# Minibinder substitutions against NikD

The target was the nickel import system ATP-binding protein NikD.

Target sequence: MIDPLLSVRDLHVQFRTDEGVVRAVDGISFDVAPGETVCVVGESGSGKTVACESITKLIPMPPGEIAGGEVVFDGEDLTDATEKQLQSIRGDRIAHIFQDPQGALNPVYPVGAQIVEAVRLHSDVSKEAARDRAIDLLDRVGIPEATNRVDDYPHEFSGGMKQRVVIAMALAADPDLLIADEPTTALDVTIQSQILSLLRDLQAEFGMSIIFVTHNLGVVAEIADRVVVMYAGKVMETGSVHDVFERPSHPYTKALLECLPGVGHSMEPIGGTLPDLTAPPEGCRFNPRCPYATDDCRSGDHPELLEAAPDHRAACVYYGPGYDASVIRGESDSEARATDGGHSGSDATGGDAR

Starting binder sequence: MSYERLSEEQLRAASDFHRANPDKLDNPGDFDAENLRDLDIDDLARFLIYLGLATGQPVTVRRGNREVTFDPENGSPEEFVRDLADLLRRR

In silico complex, binder last:
Amino acid sequence: MIDPLLSVRDLHVQFRTDEGVVRAVDGISFDVAPGETVCVVGESGSGKTVACESITKLIPMPPGEIAGGEVVFDGEDLTDATEKQLQSIRGDRIAHIFQDPQGALNPVYPVGAQIVEAVRLHSDVSKEAARDRAIDLLDRVGIPEATNRVDDYPHEFSGGMKQRVVIAMALAADPDLLIADEPTTALDVTIQSQILSLLRDLQAEFGMSIIFVTHNLGVVAEIADRVVVMYAGKVMETGSVHDVFERPSHPYTKALLECLPGVGHSMEPIGGTLPDLTAPPEGCRFNPRCPYATDDCRSGDHPELLEAAPDHRAACVYYGPGYDASVIRGESDSEARATDGGHSGSDATGGDAR
Amino acid sequence: MSYERLSEEQLRAASDFHRANPDKLDNPGDFDAENLRDLDIDDLARFLIYLGLATGQPVTVRRGNREVTFDPENGSPEEFVRDLADLLRRR
Repeated sequence: MIDPLLSVRDLHVQFRTDEGVVRAVDGISFDVAPGETVCVVGESGSGKTVACESITKLIPMPPGEIAGGEVVFDGEDLTDATEKQLQSIRGDRIAHIFQDPQGALNPVYPVGAQIVEAVRLHSDVSKEAARDRAIDLLDRVGIPEATNRVDDYPHEFSGGMKQRVVIAMALAADPDLLIADEPTTALDVTIQSQILSLLRDLQAEFGMSIIFVTHNLGVVAEIADRVVVMYAGKVMETGSVHDVFERPSHPYTKALLECLPGVGHSMEPIGGTLPDLTAPPEGCRFNPRCPYATDDCRSGDHPELLEAAPDHRAACVYYGPGYDASVIRGESDSEARATDGGHSGSDATGGDAR
Repeated sequence: MSYERLSEEQLRAASDFHRANPDKLDNPGDFDAENLRDLDIDDLARFLIYLGLATGQPVTVRRGNREVTFDPENGSPEEFVRDLADLLRRR
């Protein structure tokens, strides 16, 4: 059995606020295999950013705390790692690209100088060799005339070019894992597609793993190998990108796909709002917004991730005893062909309403 | 921690000053007053204040066993300029 590069098990992350305890991540588990791109997807406030920042304990503590669970990276347990140990991993084996690229770059210093510092932090190279590396990285991420621009300041780059510089800096130490949090959200569609293509090419070349946090299912379709769907601090569905898009197995995922242009049949956002995480609903956390909700969905504990198909799991009572999974998944292609109906039972909804 | 996002004009002022003085300003964690003494005090103070505000981190200048720090969360820019001028003066 091949061990995952990253293993997250029953992770609990909470924040103490004036309004109560917010359980932003409330018992989640997922793996990232070597060379794999895992997209963590969900609406704003689903806990996806907190989950990914908690891997290296980047959340502010206080008011945040890791209340439980285990994080193992390449066989090493990060759960009890000291801040010094985590600082040695951040920017070396695990690189982060944050939601706001403005915080990644010091605006009053040249971009090349910052990449040189990052290169030299983790290797014993001369300042001159590190500068050649910085120019090479800038060229590799598609900054035109990188030799001329290495001495430019972050504010002298367009938003799309600034994002390419941020990627170059993240690659300075040749990481094993890149955690990218909505790195394309502020970019127009054309530039977004270029950045996604760039990340795929870099991953293939370096063999690195990627966790890609996004609310945009179109992005997921372009870059993911596997998908982790989050809602209200829980994982609702996991599977390959192909399986999740062809046979979405949680009502939340179906609703998200139904709104996606070119996939779904609706241009409307999902009705309702994210629940209050200081007092989440009993049962399935999606039940107030779920068109398939039954009394079992409205009481008791949130459903466990159950097998919907091989390597495809969903946190929905419909995969447990007494329920018909085809209510959610619809009929298979072989069943549809047998009836000569030819219709997929999948009702996908598209894109995040954001 | 509390810090402010700088305007484009403020960022340009800071980067222009750094570009004119790269050999003196390249070590943000290790500013030595002896290297900075011949710079315009108002321009230097502005650069150091903007660096602190942009990064959200304290900025310290040292001279022997003396030091002056701008704290972007709690510091007074006016007090910092005065203390920095005093640090840079020959005793």

The structures and binding effects described here were all computed, and none was measured.

## L11K+R12A+F47Y

Predicted binding was greatly reduced by L11K+R12A+F47Y relative to the starting design. In the binder's first helix, Leu11 had rested against target Pro107 and His155, and Arg12 against the same histidine. Phe47, in its second helix, had covered target Val108 and Tyr109. The substitutions added a charge at one of these contacts, shortened the side chain at another and put a hydroxyl on the third. The variant could not be placed reliably on the target, and the three effects could not be separated.

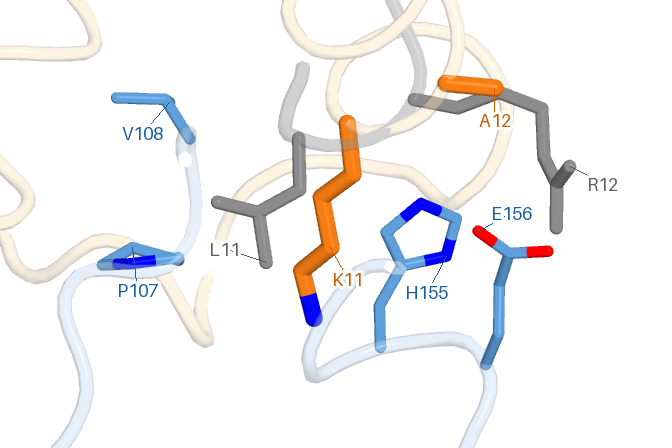
L11K and R12A, with old side chains in gray and new ones in orange, beside target Pro107, Val108, His155 and Glu156 in blue. Each close-up shows one of several predicted models, with close polar atoms joined by dashes; the text follows the consensus of the predictions, so the two can differ.

## R5L+L11F+F31A

R5L+L11F+F31A was a much poorer predicted binder than the starting design. Of the two binder loop residues, Arg5 had no stable partner and Phe31 only grazed target Tyr109. At binder position 11, a rigid ring may have fitted less well than leucine against target Pro107 and His155, but no dependable bound structure emerged to show this, and the loop substitutions could also have contributed.

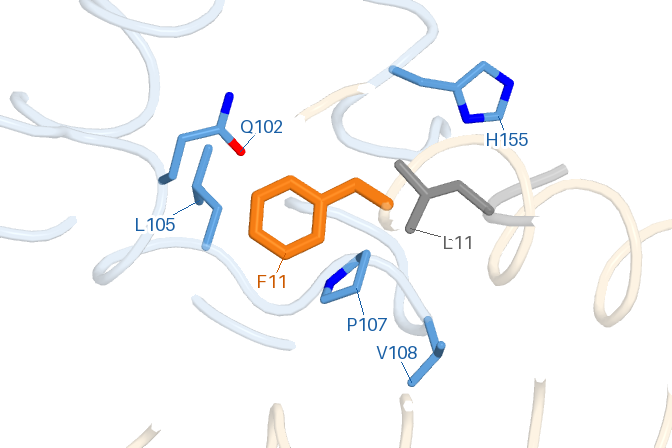
L11F near target Gln102, Leu105, Pro107, Val108 and His155.

## R5H+S15I+H18Y

With R5H+S15I+H18Y, computed binding went down sharply. Binder Arg5 had made no lasting contact, but the two first-helix residues were closely engaged. Ser15 had hydrogen-bonded to target His155 and, through a backbone interaction, to Tyr153. Binder His18 had lain against target Tyr109, Pro110 and Tyr153, forming a hydrogen bond with the last. Isoleucine has no hydroxyl and tyrosine is longer than histidine, so lost bonds or crowding plausibly explained why no clear binding mode remained.

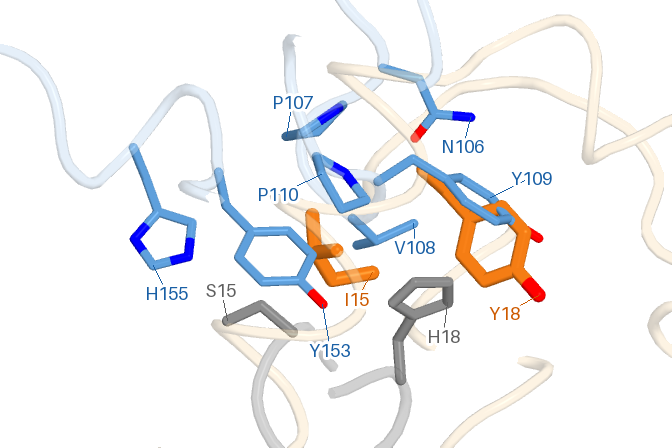
H18Y and S15I, overlaid on the earlier design's pose, with target Pro107, Tyr109, Pro110, Tyr153 and His155.

## R12E+H18F+V61R

The combination R12E+H18F+V61R was predicted to be very harmful. R12E reversed a charge beside target His155. H18F kept a ring at the position facing target Tyr109 and Pro110, but one unable to make histidine's hydrogen bond to Tyr153. V61R lay in a binder strand with no steady target contact, where any effect would probably have been indirect. The modelled complex was too uncertain to distinguish these possibilities.

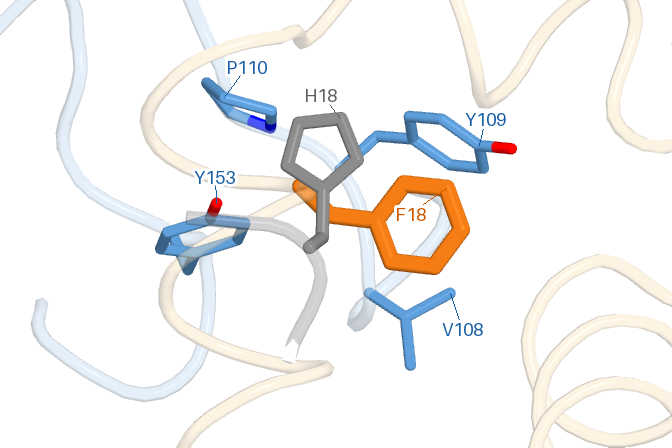
H18F, superimposed on the earlier design's pose, among target Val108, Tyr109, Pro110 and Tyr153.

## F31W

F31W alone was predicted to diminish binding severely. Binder Phe31 had only brushed target Tyr109 from a loop, yet with tryptophan there the binder had no well-defined position on the target. So slight a contact did not explain the loss, although the larger ring may have disturbed the loop.

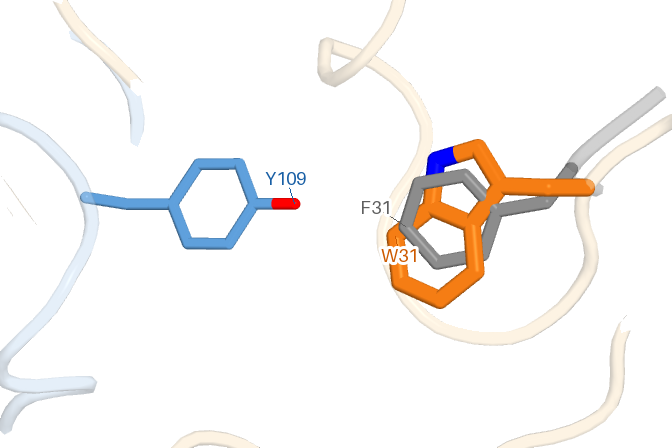
F31W beside target Tyr109.

## S15Y

S15Y also made a far poorer predicted binder, leaving the starting sequence as the best design so far. Binder Ser15 had nestled against target Tyr153 and His155 with hydrogen bonds to both, whereas the tyrosine variant yielded no reliable complex. The likely reason was that the first helix approached the target too closely here to accommodate a large ring.

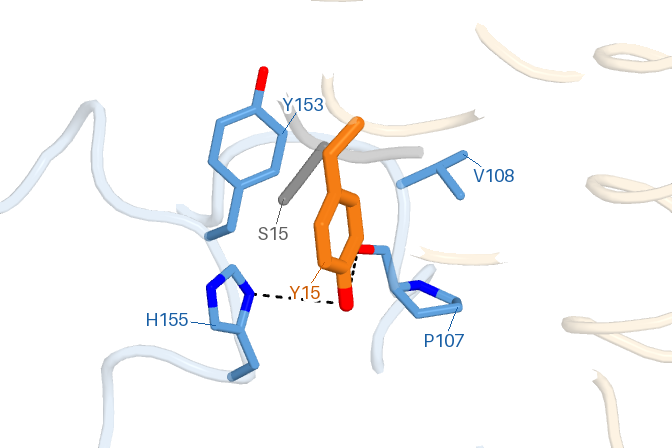
S15Y with target Pro107, Val108, Tyr153 and His155.

## D26E

Predicted binding was improved by D26E. Asp26, in a binder loop, had made only marginal contact with target Tyr109, while Glu26 formed a salt bridge with target Lys127. Glutamate carries the same charge on a side chain one methylene longer, which probably supplied the necessary reach. This became the best design so far, and D26E was carried forward.

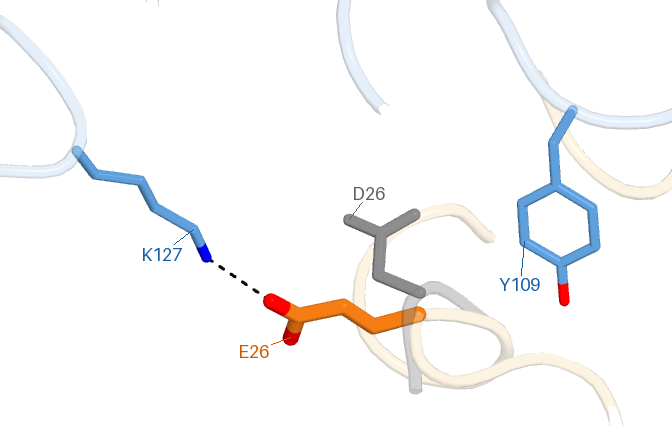
D26E with target Tyr109 and Lys127.

## R5D+E8N+A54L

Adding R5D+E8N+A54L to the D26E design strongly reduced predicted binding. Binder position 5 had no stable partner before or after, and E8N gave up a faint contact between the first helix and target His155. In the binder's second helix, Leu54 met target Pro107 as alanine had, but neighbouring Leu51 lost its contact with target Val108. The bulkier residue may have propped the helix away from the surface, although A54L was not tested alone.

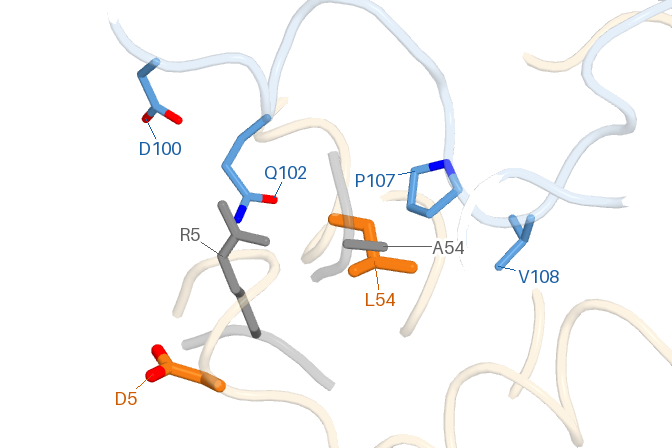
A54L and R5D with target Asp100, Gln102, Pro107 and Val108.

## F31W on the D26E design

Computed binding went down steeply when F31W was added to the D26E design. As before, a glancing contact between binder Phe31 and target Tyr109 gave way to a complex that could not be modelled with confidence. Tryptophan thus fared badly in both backgrounds, for reasons the contacts did not reveal.

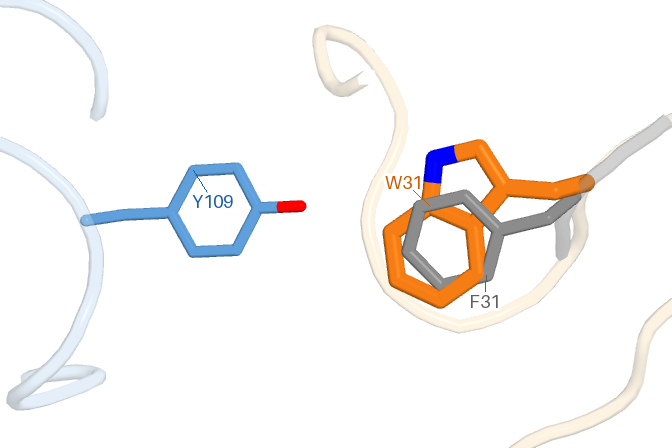
F31W, laid over the earlier design's pose, next to target Tyr109.

## L11K+S15N+N27Y

L11K+S15N+N27Y was a poorer predicted binder than the D26E design. Binder Lys11 still touched target His155 but lacked leucine's contact with Pro107. Binder Asn15 kept the interactions with target Tyr153 and exchanged the hydrogen bond to His155 for one to the Pro107 backbone. In the binder loop, where Asn27 had only skimmed target Tyr109, the new tyrosine spread across target Asn106, Tyr109, Ala113, Gln114 and Glu117.

The binder also shifted: its Ala14 left target Val108, and its Leu25 and Pro28 lost, respectively, a backbone hydrogen bond and a packing contact with target Tyr109. The losses apparently outweighed the added surface, and the design was not kept.

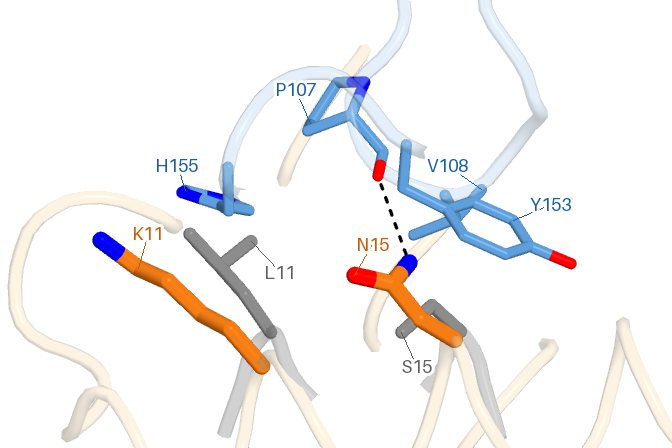
S15N and L11K with target Pro107, Val108, Tyr153 and His155.

## E8D+F47Y+A54T

E8D+F47Y+A54T was predicted to diminish binding greatly. Binder Glu8 had scarcely reached target His155, whereas binder Phe47 and Ala54 had covered the target stretch from Pro107 to Tyr109. No trustworthy bound arrangement remained. Both second-helix substitutions introduced hydroxyl groups, which are costly to bury without a partner and may have suited this largely nonpolar patch poorly. Neither could be singled out.

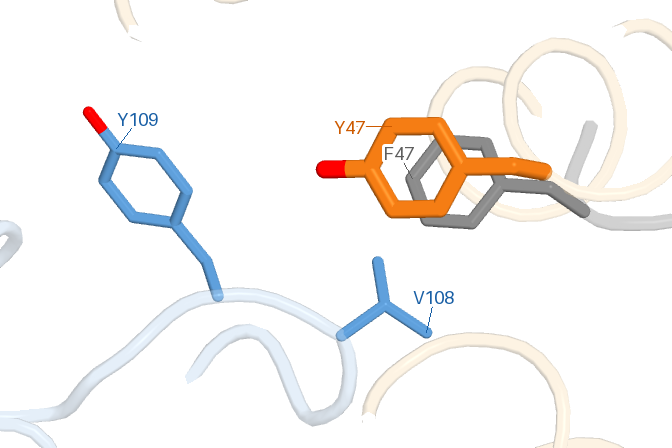
F47Y beside target Val108 and Tyr109.

## L11Q+K24R+N27Y

With L11Q+K24R+N27Y, computed binding went up relative to the D26E design. Binder Gln11 preserved the contacts with both target Pro107 and His155, and loop position 24 still had no steady partner. Binder Tyr27 lay across target Tyr109, Ala113, Gln114 and Glu117, while binder Leu25 and Pro28 again lost their interactions with Tyr109.

The broad aromatic contact was a plausible source of the gain, this time with binder Ser15 retained and position 11 uncharged, but no design isolated it. All three substitutions joined D26E in the best design so far.

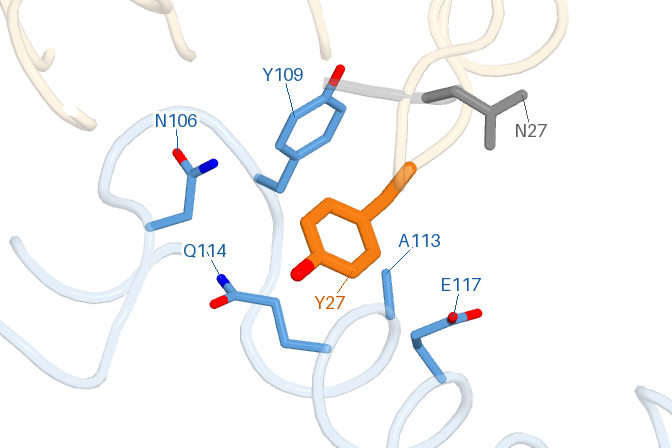
N27Y with target Asn106, Tyr109, Ala113, Gln114 and Glu117.

## H18M

Predicted binding was essentially unchanged by H18M. Binder Met18 still leaned on target Tyr109 and Tyr153, without histidine's hydrogen bond or its contact with Pro110. Backbone hydrogen bonds from binder Ser15 and Arg19 to target Tyr153 also disappeared, as did the contact of binder Phe47 with target Tyr109. Perhaps in compensation, binder Tyr3 settled against target Gly103 and Ala104 and made a backbone-to-backbone hydrogen bond with the glycine. Histidine was retained.

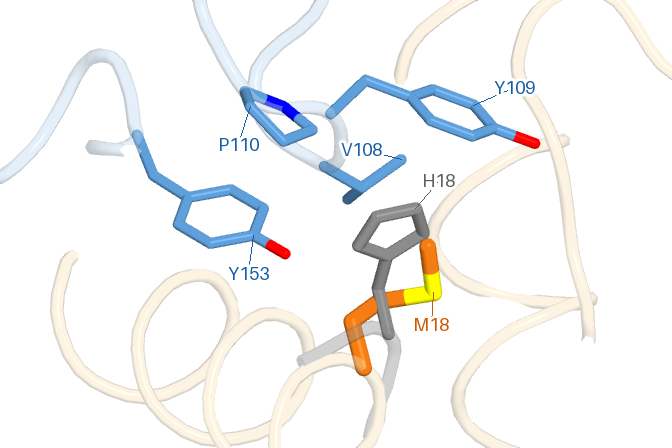
H18M among target Val108, Tyr109, Pro110 and Tyr153.

## R19V+P28R+T55S

R19V+P28R+T55S was predicted to be highly harmful. Arg19, in the binder's first helix, had formed a salt bridge with target Glu156, along with packing and a backbone hydrogen bond to Tyr153. Binder Pro28 had lightly touched target Tyr109 and Glu117, and binder Thr55 had just reached target Asn106. The variant's placement was unresolved. Valine cannot form the salt bridge, making R19V a reasonable suspect, though removing the proline might also have loosened the loop.

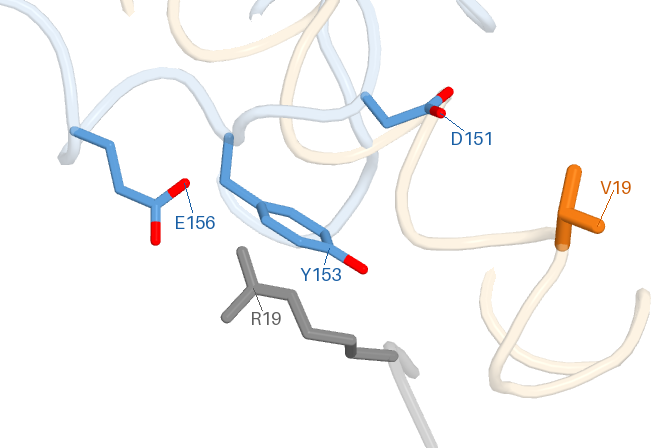
R19V, overlaid on the earlier design's pose, with target Asp151, Tyr153 and Glu156.

## Q57E

Q57E was predicted to boost binding. Neither glutamine nor glutamate at this binder loop position made a lasting target contact, so direct interactions did not account for the gain. Elsewhere, binder Tyr3 gained contacts with target Gly103 and Ala104, including a backbone-to-backbone hydrogen bond with the glycine, while binder Ser15 lost its backbone hydrogen bond to target Tyr153. The added charge may have acted indirectly. Q57E was carried forward in the best design so far.

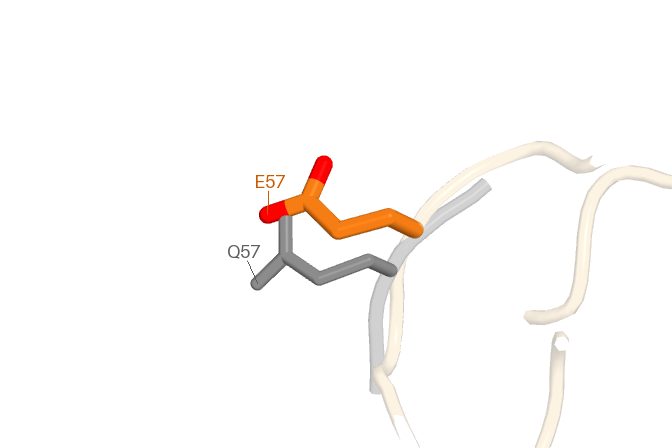
Q57E, with no target residue near enough to be drawn.

## L6D

L6D greatly reduced predicted binding relative to the Q57E design. Leu6, in the binder's N-terminal loop, had rested on target Pro107, but aspartate made no stable contact. Binder Tyr3 also lost its hold on target Gly103 and Ala104. New contacts from binder Arg12 to target His155, and from binder Tyr50 to target Pro107 and Val108, evidently did not compensate. A short, charged side chain was probably a poor partner for the nonpolar proline ring, and leucine was kept.

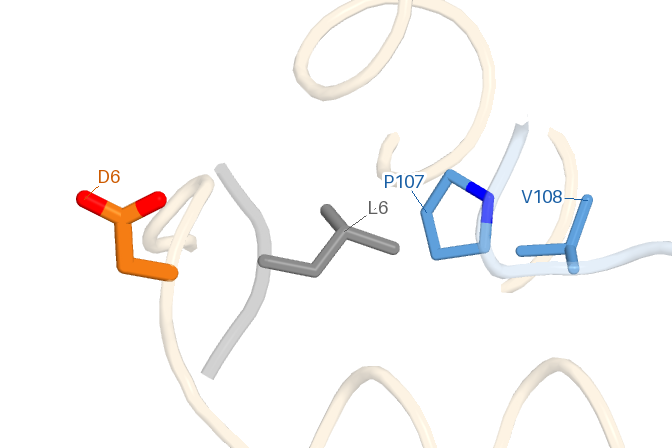
L6D with target Pro107 and Val108.

## L11Q+K24R+D26E+N27Y+Q57E

The best design overall carried L11Q+K24R+D26E+N27Y+Q57E. It was a far better predicted binder than the starting design, and its interface was modelled with confidence.

Final binder sequence: MSYERLSEEQQRAASDFHRANPDRLEYPGDFDAENLRDLDIDDLARFLIYLGLATGEPVTVRRGNREVTFDPENGSPEEFVRDLADLLRRR

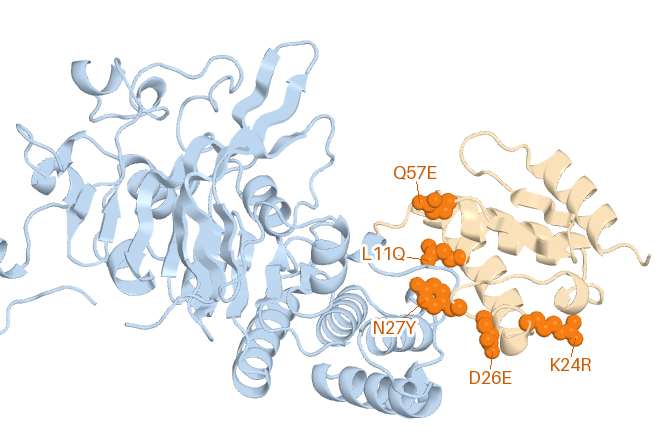
The whole final complex, with the target in pale blue, the binder in pale orange and side chains that differ from the start as orange spheres.

## What NikD wants from a binder

The predictions favored largely nonpolar cover for target Pro107, Val108 and Tyr109, supplied by binder Leu6, Ala14, Phe47, Leu51 and Ala54, with uncharged leucine or glutamine at position 11. Around target Tyr153, His155 and Glu156, they favored a small hydrogen-bonding serine at binder position 15, histidine or methionine at 18, and a salt-bridging arginine at 19. The better designs extended this core with binder Glu26 reaching target Lys127 and binder Tyr27 spanning target Tyr109, Ala113, Gln114 and Glu117. In the final model, binder Tyr3 also lay along target Gly103 to Pro107, and binder Arg5 hydrogen-bonded to target Gln102.

The clearest predicted liabilities in the binder, each tested alone, were aspartate at 6, tyrosine at 15 and tryptophan at 31. Lysine or phenylalanine at 11, phenylalanine or tyrosine at 18, valine at 19, tyrosine at 47, and leucine or threonine at 54 appeared only in poorer combinations, so the case for avoiding each was less certain.